A phenylalanine on a helix of ribosomal protein L7A from Hamiltosporidium sits among tyrosines and histidines, in the patch where this nanobody is modeled to bind. Every structure here is a computed model, and every verdict on binding is a prediction drawn from it, with nothing measured.

The target sequence is: MKQTLESDIFDIKKLEKEQSDKILNILKDSNSYLTTYNQLMNIYEDIHGKRVSYIFVCQDDIQHTFIFQHLPLFARHYNIKLYKFPKGTQKVIEKICNKKFVNIISIFKDDPITVKIEKIFLL

The starting nanobody is: QLQLVESGGGLVQAGGSLRLSCTASGSVIIEGWFRQGPGKEREFVAYIIVKIGFIYYADSVKGRFTISRDNAKNTLYLQMNSLKSEDTAVYYCAALAAGERPPEVWGKGTRVTVSS

Predicted complex (target, then binder):
């Protein structure tokens, strides 16, 4: 049996093309999300701070990194929904954010766009 | 440029203990231990998110290994107890450096050999 349960918890679910396009459109209409790993860690340093509902990463656009090996465990612990964009999406995201080297997007739990994103996964 | 220097590896009998150290030359956001056994791929062992104190262990070491950090010395530790032959590996310290675009940094590794 070649079952590797540990590798299953390190796998990040890939967004379908339609889901990705809808999320990108939501991101175009807002700037209230976080775009760096440091920002994400900083808000979690405060035990009473804001919390995140979704994390989206550009894993397939960059080589294997330590950050993507531990991020699923962090997300599971804090009950964050974690997804990756299809390959080729990072350049689109950088244009939307008007910022280079954006490979992670974090959505605040209390932000109204969380509800818009939730609807993408129900339909 | 962030540097990570591991130490504490060596030869130990099964059932024994070792403590690994990793000293960082600068600020880190997240720091952890990985290992690569003979003929195997590198695997996660344990990590700590420095700012929030979040700790996680691989199932294979849970209850036997303890990760800790002395922030004043900027040193990460891995206390390895009840060692088994399958714990034989080169152990690597890895970190995500502090900064706006933090680089991922790895140490050169320290060898641990567990004999029967």
């Amino acid at each position: 049996m070649k079952q590797t349960l540990e590798s299953d918890i390190f796998d990040i679910k890939k967004l379908e093309k339609e889901q990705s396009d809808k999320i990108l459109n939501i991101l175009k209409d807002s700037n209230s999300y976080l775009t760096t790993y440091n920002q994400l860690m900083n808000i979690y340093e405060d035990i009473h701070g804001k919390r995140v509902s979704y994390i989206f990463v550009c894993q397939d656009d960059i080589q294997h990194t330590f950050i993507f090996q531990h991020l699923p465990l962090f997300a599971r612990h804090y009950n964050i929904k974690l997804y990756k964009f299809p390959k080729g999406t990072q350049k689109v995201i950088e244009k939307i954010c008007n910022k280079k080297f954006v490979n992670i997007i974090s959505i605040f739990k209390d932000d109204p766009i969380t509800v818009k994103i939730e609807k993408i996964f129900l339909l | 440029q962030l540097q990570l220097v591991e130490s504490g590896g060596g030869l130990v009998q099964a059932g024994g203990s070792l403590r690994l150290s990793c000293t960082a030359s600068g600020s880190v956001i997240i720091e952890g231990w990985f290992r690569q056994g003979p003929g195997k791929e590198r695997e996660f062992v344990a990590y700590i998110i420095v700012k929030i104190g979040f700790i996680y262990y691989a199932d294979s070491v849970k209850g036997r290994f303890t990760i800790s950090r002395d922030n004043a010395k900027n040193t990460l530790y891995l206390q390895m107890n009840s060692l088994k032959s399958e714990d034989t590996a080169v152990y690597y310290c890895a970190a995500l450096a502090a900064g706006e675009r933090p680089p991922e940094v790895w140490g050169k590794g320290t060898r641990v050999t567990v004999s029967s």

Numbering runs sequentially along each chain, without an antibody scheme. Each variant is made from, and compared with, the best design so far, called the reference.

The first variant is I30Q/R101M. Binder I30 lies against target F66 and H70, and binder R101 against target F101. The pair is computed to be neutral, so the start remains the reference. Both new side chains keep those partners, and Q30 adds a hydrogen bond to H70. That bond may just repay the cost of burying a polar group, though the two mutations could also offset each other.

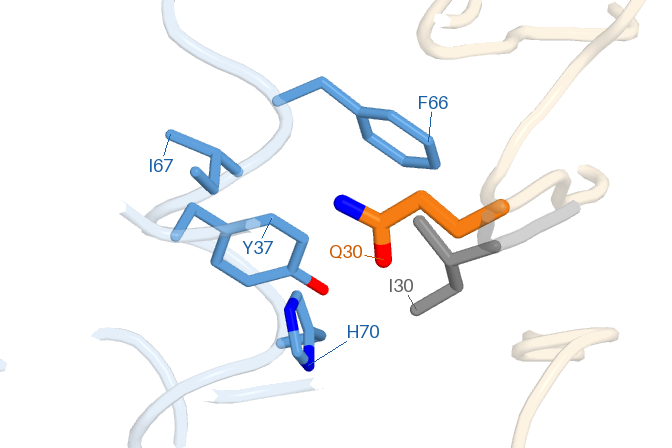
I30Q is shown with the old side chain in gray, the new one in orange, and target Y37, F66, I67 and H70 in blue. In every panel, a dashed line is a polar contact in that particular model; some don't hold up in repeat predictions, and the text doesn't count them.

G99P replaces a glycine whose backbone hydrogen-bonds to target N38. The calculation has no preference, and glycine stays. Proline makes no lasting contact with the target, which suggests that the bond contributes little.

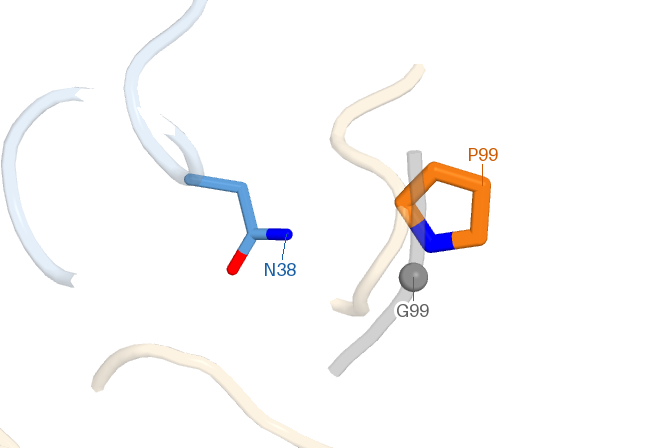
G99P is shown beside target N38.

K51R alters a lysine that forms a hydrogen bond with target N42 and a salt bridge with target E45. The variant comes out level with the reference and is set aside. Arginine loses the N42 bond but keeps the salt bridge, so either positive side chain seems to serve.

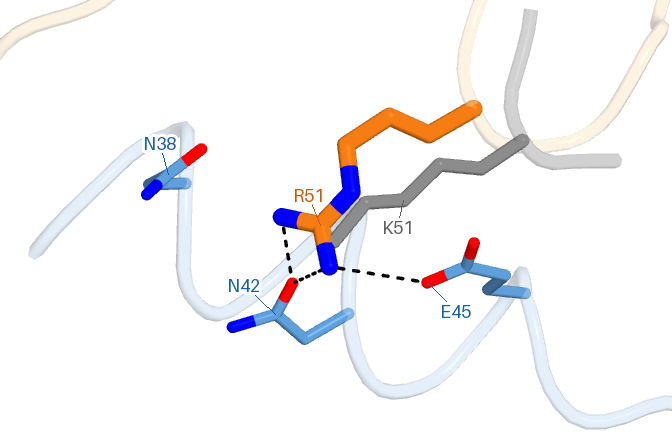
K51R appears with target N38, N42 and E45.

P102S changes a proline that has no consistent contact with the target. It is computed to be favorable and becomes the reference. S102 rests against target Y37, and removing the proline ring may also let the loop settle more comfortably.

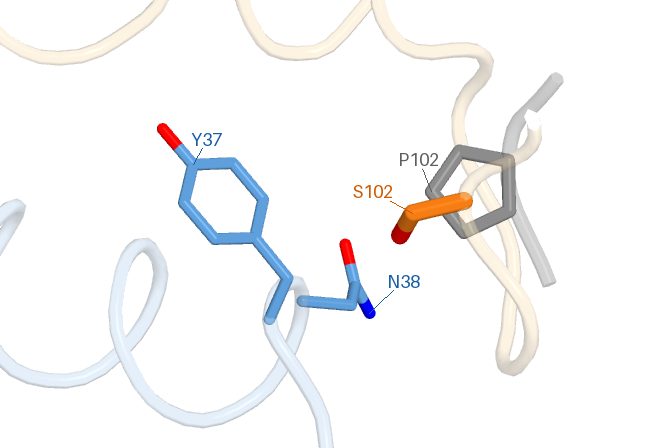
P102S is drawn near target Y37 and N38.

K51L/I52K replaces both the lysine paired with target E45 and the isoleucine lying on target Y44. The calculation strongly disfavors this variant, and it is dropped. No reliable binding arrangement emerges, so there are no new contacts to read. Swapping the order of charged and nonpolar side chains plausibly mismatches both, but neither mutation can be blamed alone.

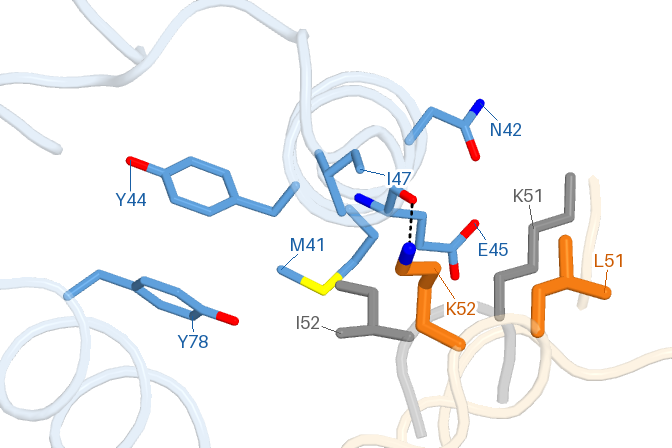
K51L/I52K is shown among target M41, N42, Y44, E45 and Y78.

F54K puts lysine in place of a ring that leans on target H77. It is computed to be unfavorable, and F54 stays. Although K54 touches H77 and hydrogen-bonds to it, binder K51 loses its salt bridge to target E45, and binder S102 leaves target Y37. A flexible, charged chain probably suits this aromatic edge less well than a ring.

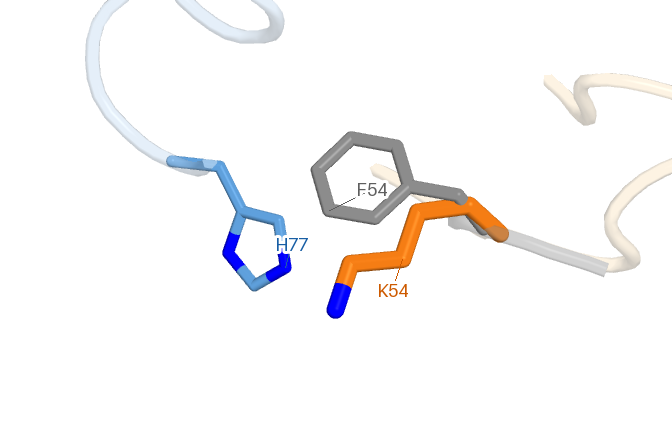
F54K appears beside target H77.

E31A shortens a glutamate that only grazes target F66. The computed result is essentially unchanged, as is the reference. Alanine also grazes F66, while binder S102 loses touch with target Y37. The acidic group appears dispensable.

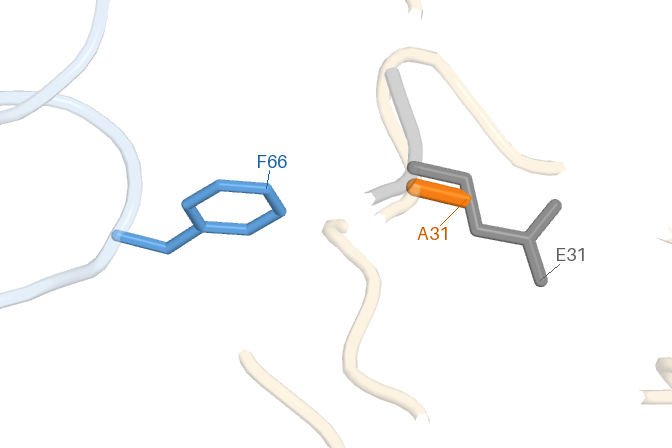
E31A is drawn with target F66.

A95I enlarges an alanine that is likewise at the fringe of target F66. It is computed to be highly unfavorable and is discarded. The model cannot place this nanobody with confidence. One possibility is that a bulky, branched side chain has no room here and disturbs the base of the binding loop.

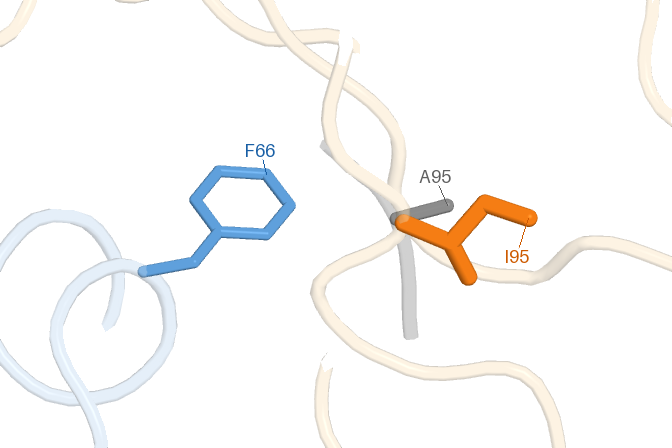
A95I is overlaid on the earlier design's pose, near target F66.

I30L moves a branch in the side chain that now touches target Y37, F66 and H70. The mutation is favored by the calculation and joins the reference. L30 has the same partners, and the salt bridge from binder K51 to target E45 is lost, so the contacts do not explain the gain. Leucine may simply fit better between the rings.

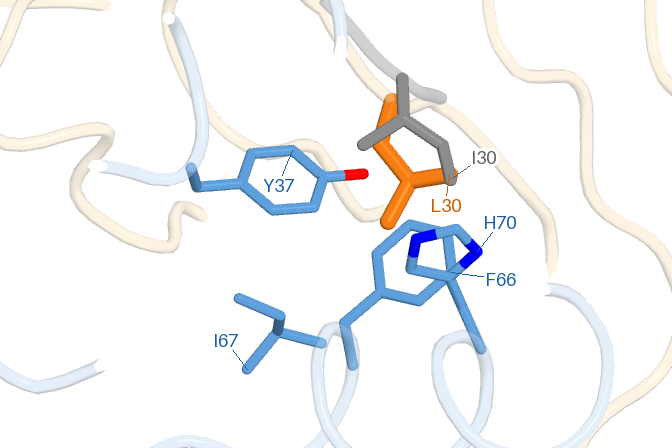
I30L is shown among target Y37, F66, I67 and H70.

I29L makes the same exchange next door, where isoleucine meets target Y37, N38 and M41. This too is computed to be favorable and is carried forward. L29 keeps Y37 and N38, while binder K51 regains its salt bridge and binder G99 its backbone bond to target N38. The altered branching may seat the whole nanobody a little differently.

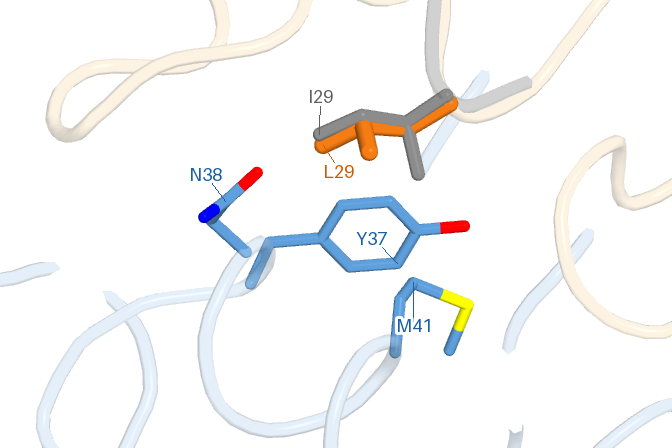
I29L appears with target Y37, N38 and M41.

L29G removes that side chain from its place against target Y37 and N38. The variant is heavily disfavored by the calculation, so leucine stays. Glycine holds no stable contact, and although binder Y47 gains other contacts, it loses a hydrogen bond to target H70. The likely cost is the space left unfilled beside Y37.

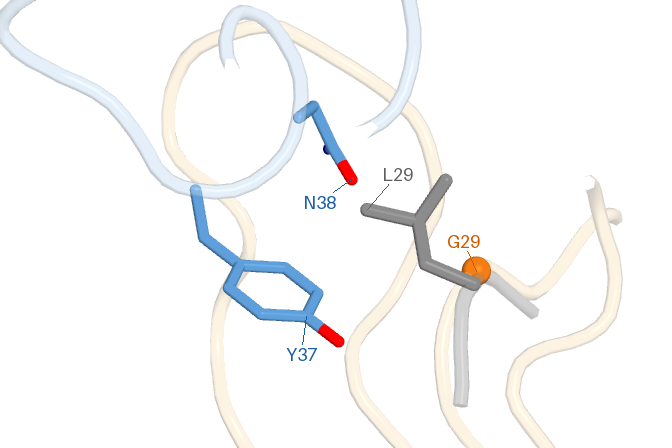
L29G is drawn beside target Y37 and N38.

L30Q introduces an amide where leucine nestles among target Y37, F66 and H70. It is computed to be very unfavorable and is not kept. Q30 hydrogen-bonds to Y37 and H70, but binder Y47 loses its own bond to H70, and binder S102 and E104 give up contacts. The new bonds apparently cannot replace leucine's fit. Glutamine looked harmless earlier, but that comparison was with the less favored isoleucine, in another background and alongside R101M.

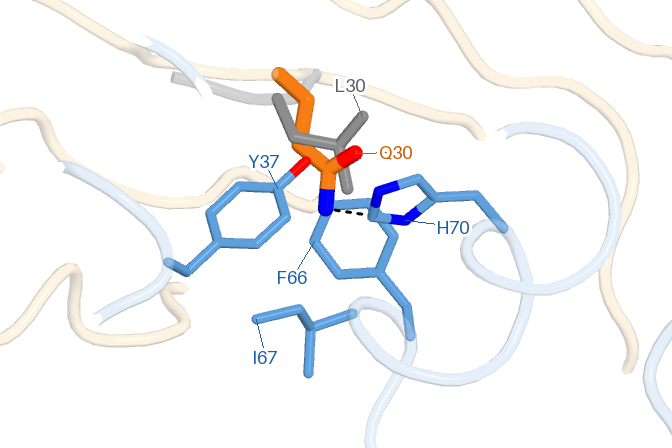
L30Q is shown with target Y37, F66, I67 and H70.

L30M offers those same target rings an unbranched, nonpolar chain. The calculation disfavors it by a wide margin, and L30 remains. Methionine reaches F66 and H70 but misses Y37, and the bond from binder Y47 to H70 again disappears. Taken together, the variants at this position suggest that shape matters beyond hydrophobicity alone.

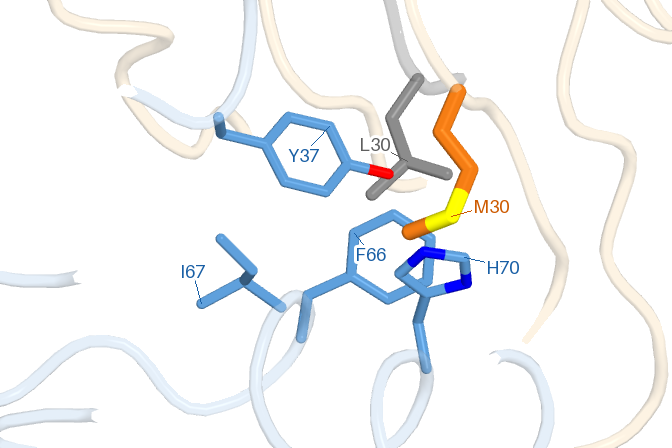
L30M appears among target Y37, F66, I67 and H70.

G99N adds a side chain to the glycine whose backbone bonds to target N38. Its computed effect is negligible, and the reference stands. Asparagine loses the bond and only brushes N38. As with proline, that interaction seems optional.

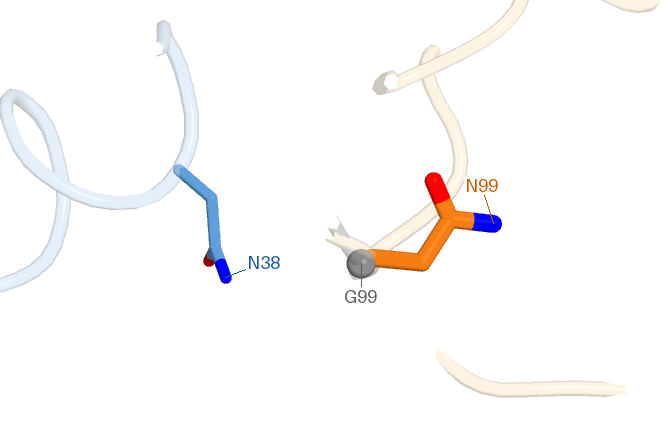
G99N is drawn next to target N38.

I49V trims an isoleucine that contacts target H70 and F74. It is neither favored nor disfavored, and I49 is retained. Valine merely skims target Y37, M41 and H70, so close packing from this position probably adds little.

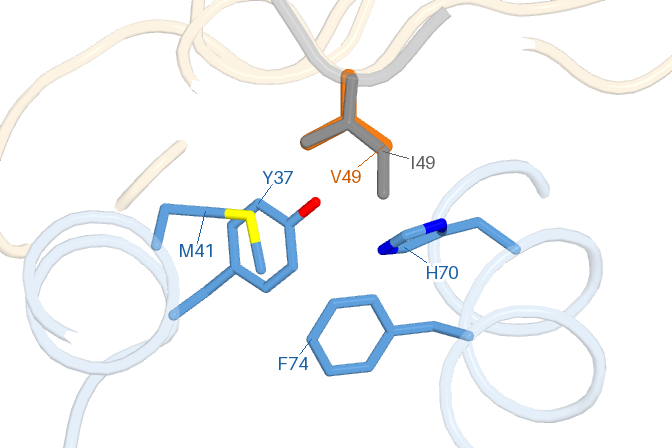
I49V is shown near target Y37, M41, H70 and F74.

E31F/F54H changes the glutamate at the margin of target F66 and the phenylalanine on target H77. The pair is favored by the calculation and becomes the reference. F31 still hardly reaches F66, whereas H54 lies against both H77 and target Y78, and binder I49 loses target F74. Histidine keeps the flat ring that lysine lacked, which may suit this edge, but F31 could also help by packing within the nanobody. Neither mutation is tested alone, so the credit belongs to the pair.

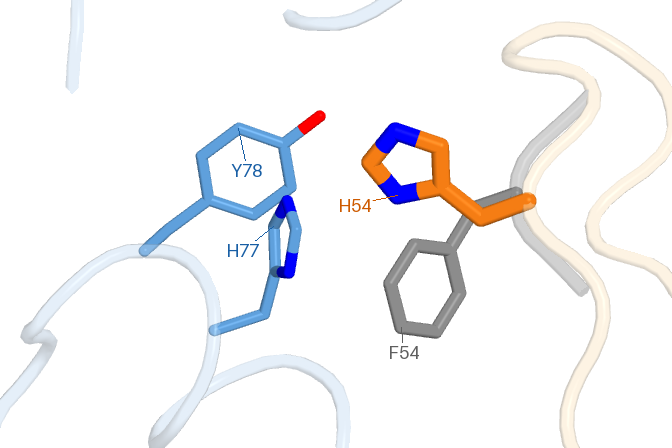
F54H appears with target H77 and Y78.

This variant is the best overall. It carries I29L/I30L/E31F/F54H/P102S and is computed to be far more favorable than the start.

Its sequence is: QLQLVESGGGLVQAGGSLRLSCTASGSVLLFGWFRQGPGKEREFVAYIIVKIGHIYYADSVKGRFTISRDNAKNTLYLQMNSLKSEDTAVYYCAALAAGERSPEVWGKGTRVTVSS

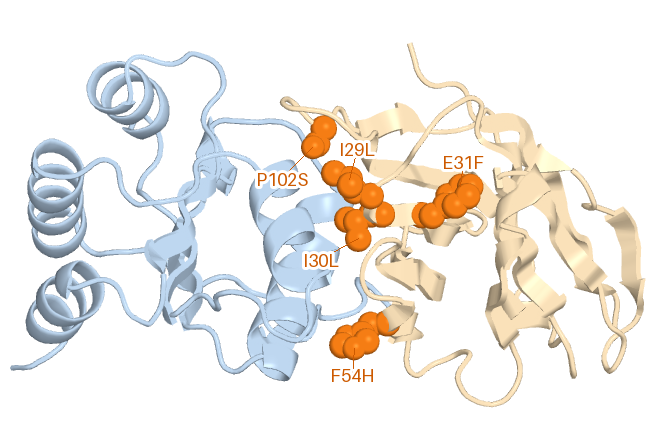
The whole final complex shows the target in pale blue and the binder in pale orange, with side chains that differ from the start as orange spheres.

For this target, the predictions favor closely fitted nonpolar side chains at the center of the site: binder L29 against target Y37, N38 and M41, and binder L30 among target Y37, F66 and H70. Binder F34, Y47, L96 and E104 also surround target F66 in the model, although no variant tests them. Toward the edge, the favored pattern is a positive residue at binder position 51 facing target E45, a nonpolar one at 52 on target Y44, and a ring at 54 on target H77, with histidine there and phenylalanine at 31 the best combination tried. Serine is preferred to proline at binder position 102, while 49 and 99 tolerate the changes made.

The predictions argue against glycine at binder position 29, glutamine or methionine in place of L30, lysine at 54, isoleucine at 95, and swapping the charged and nonpolar roles of 51 and 52. An added hydrogen bond is not enough to improve predicted binding here when it comes at the expense of a side chain that fits.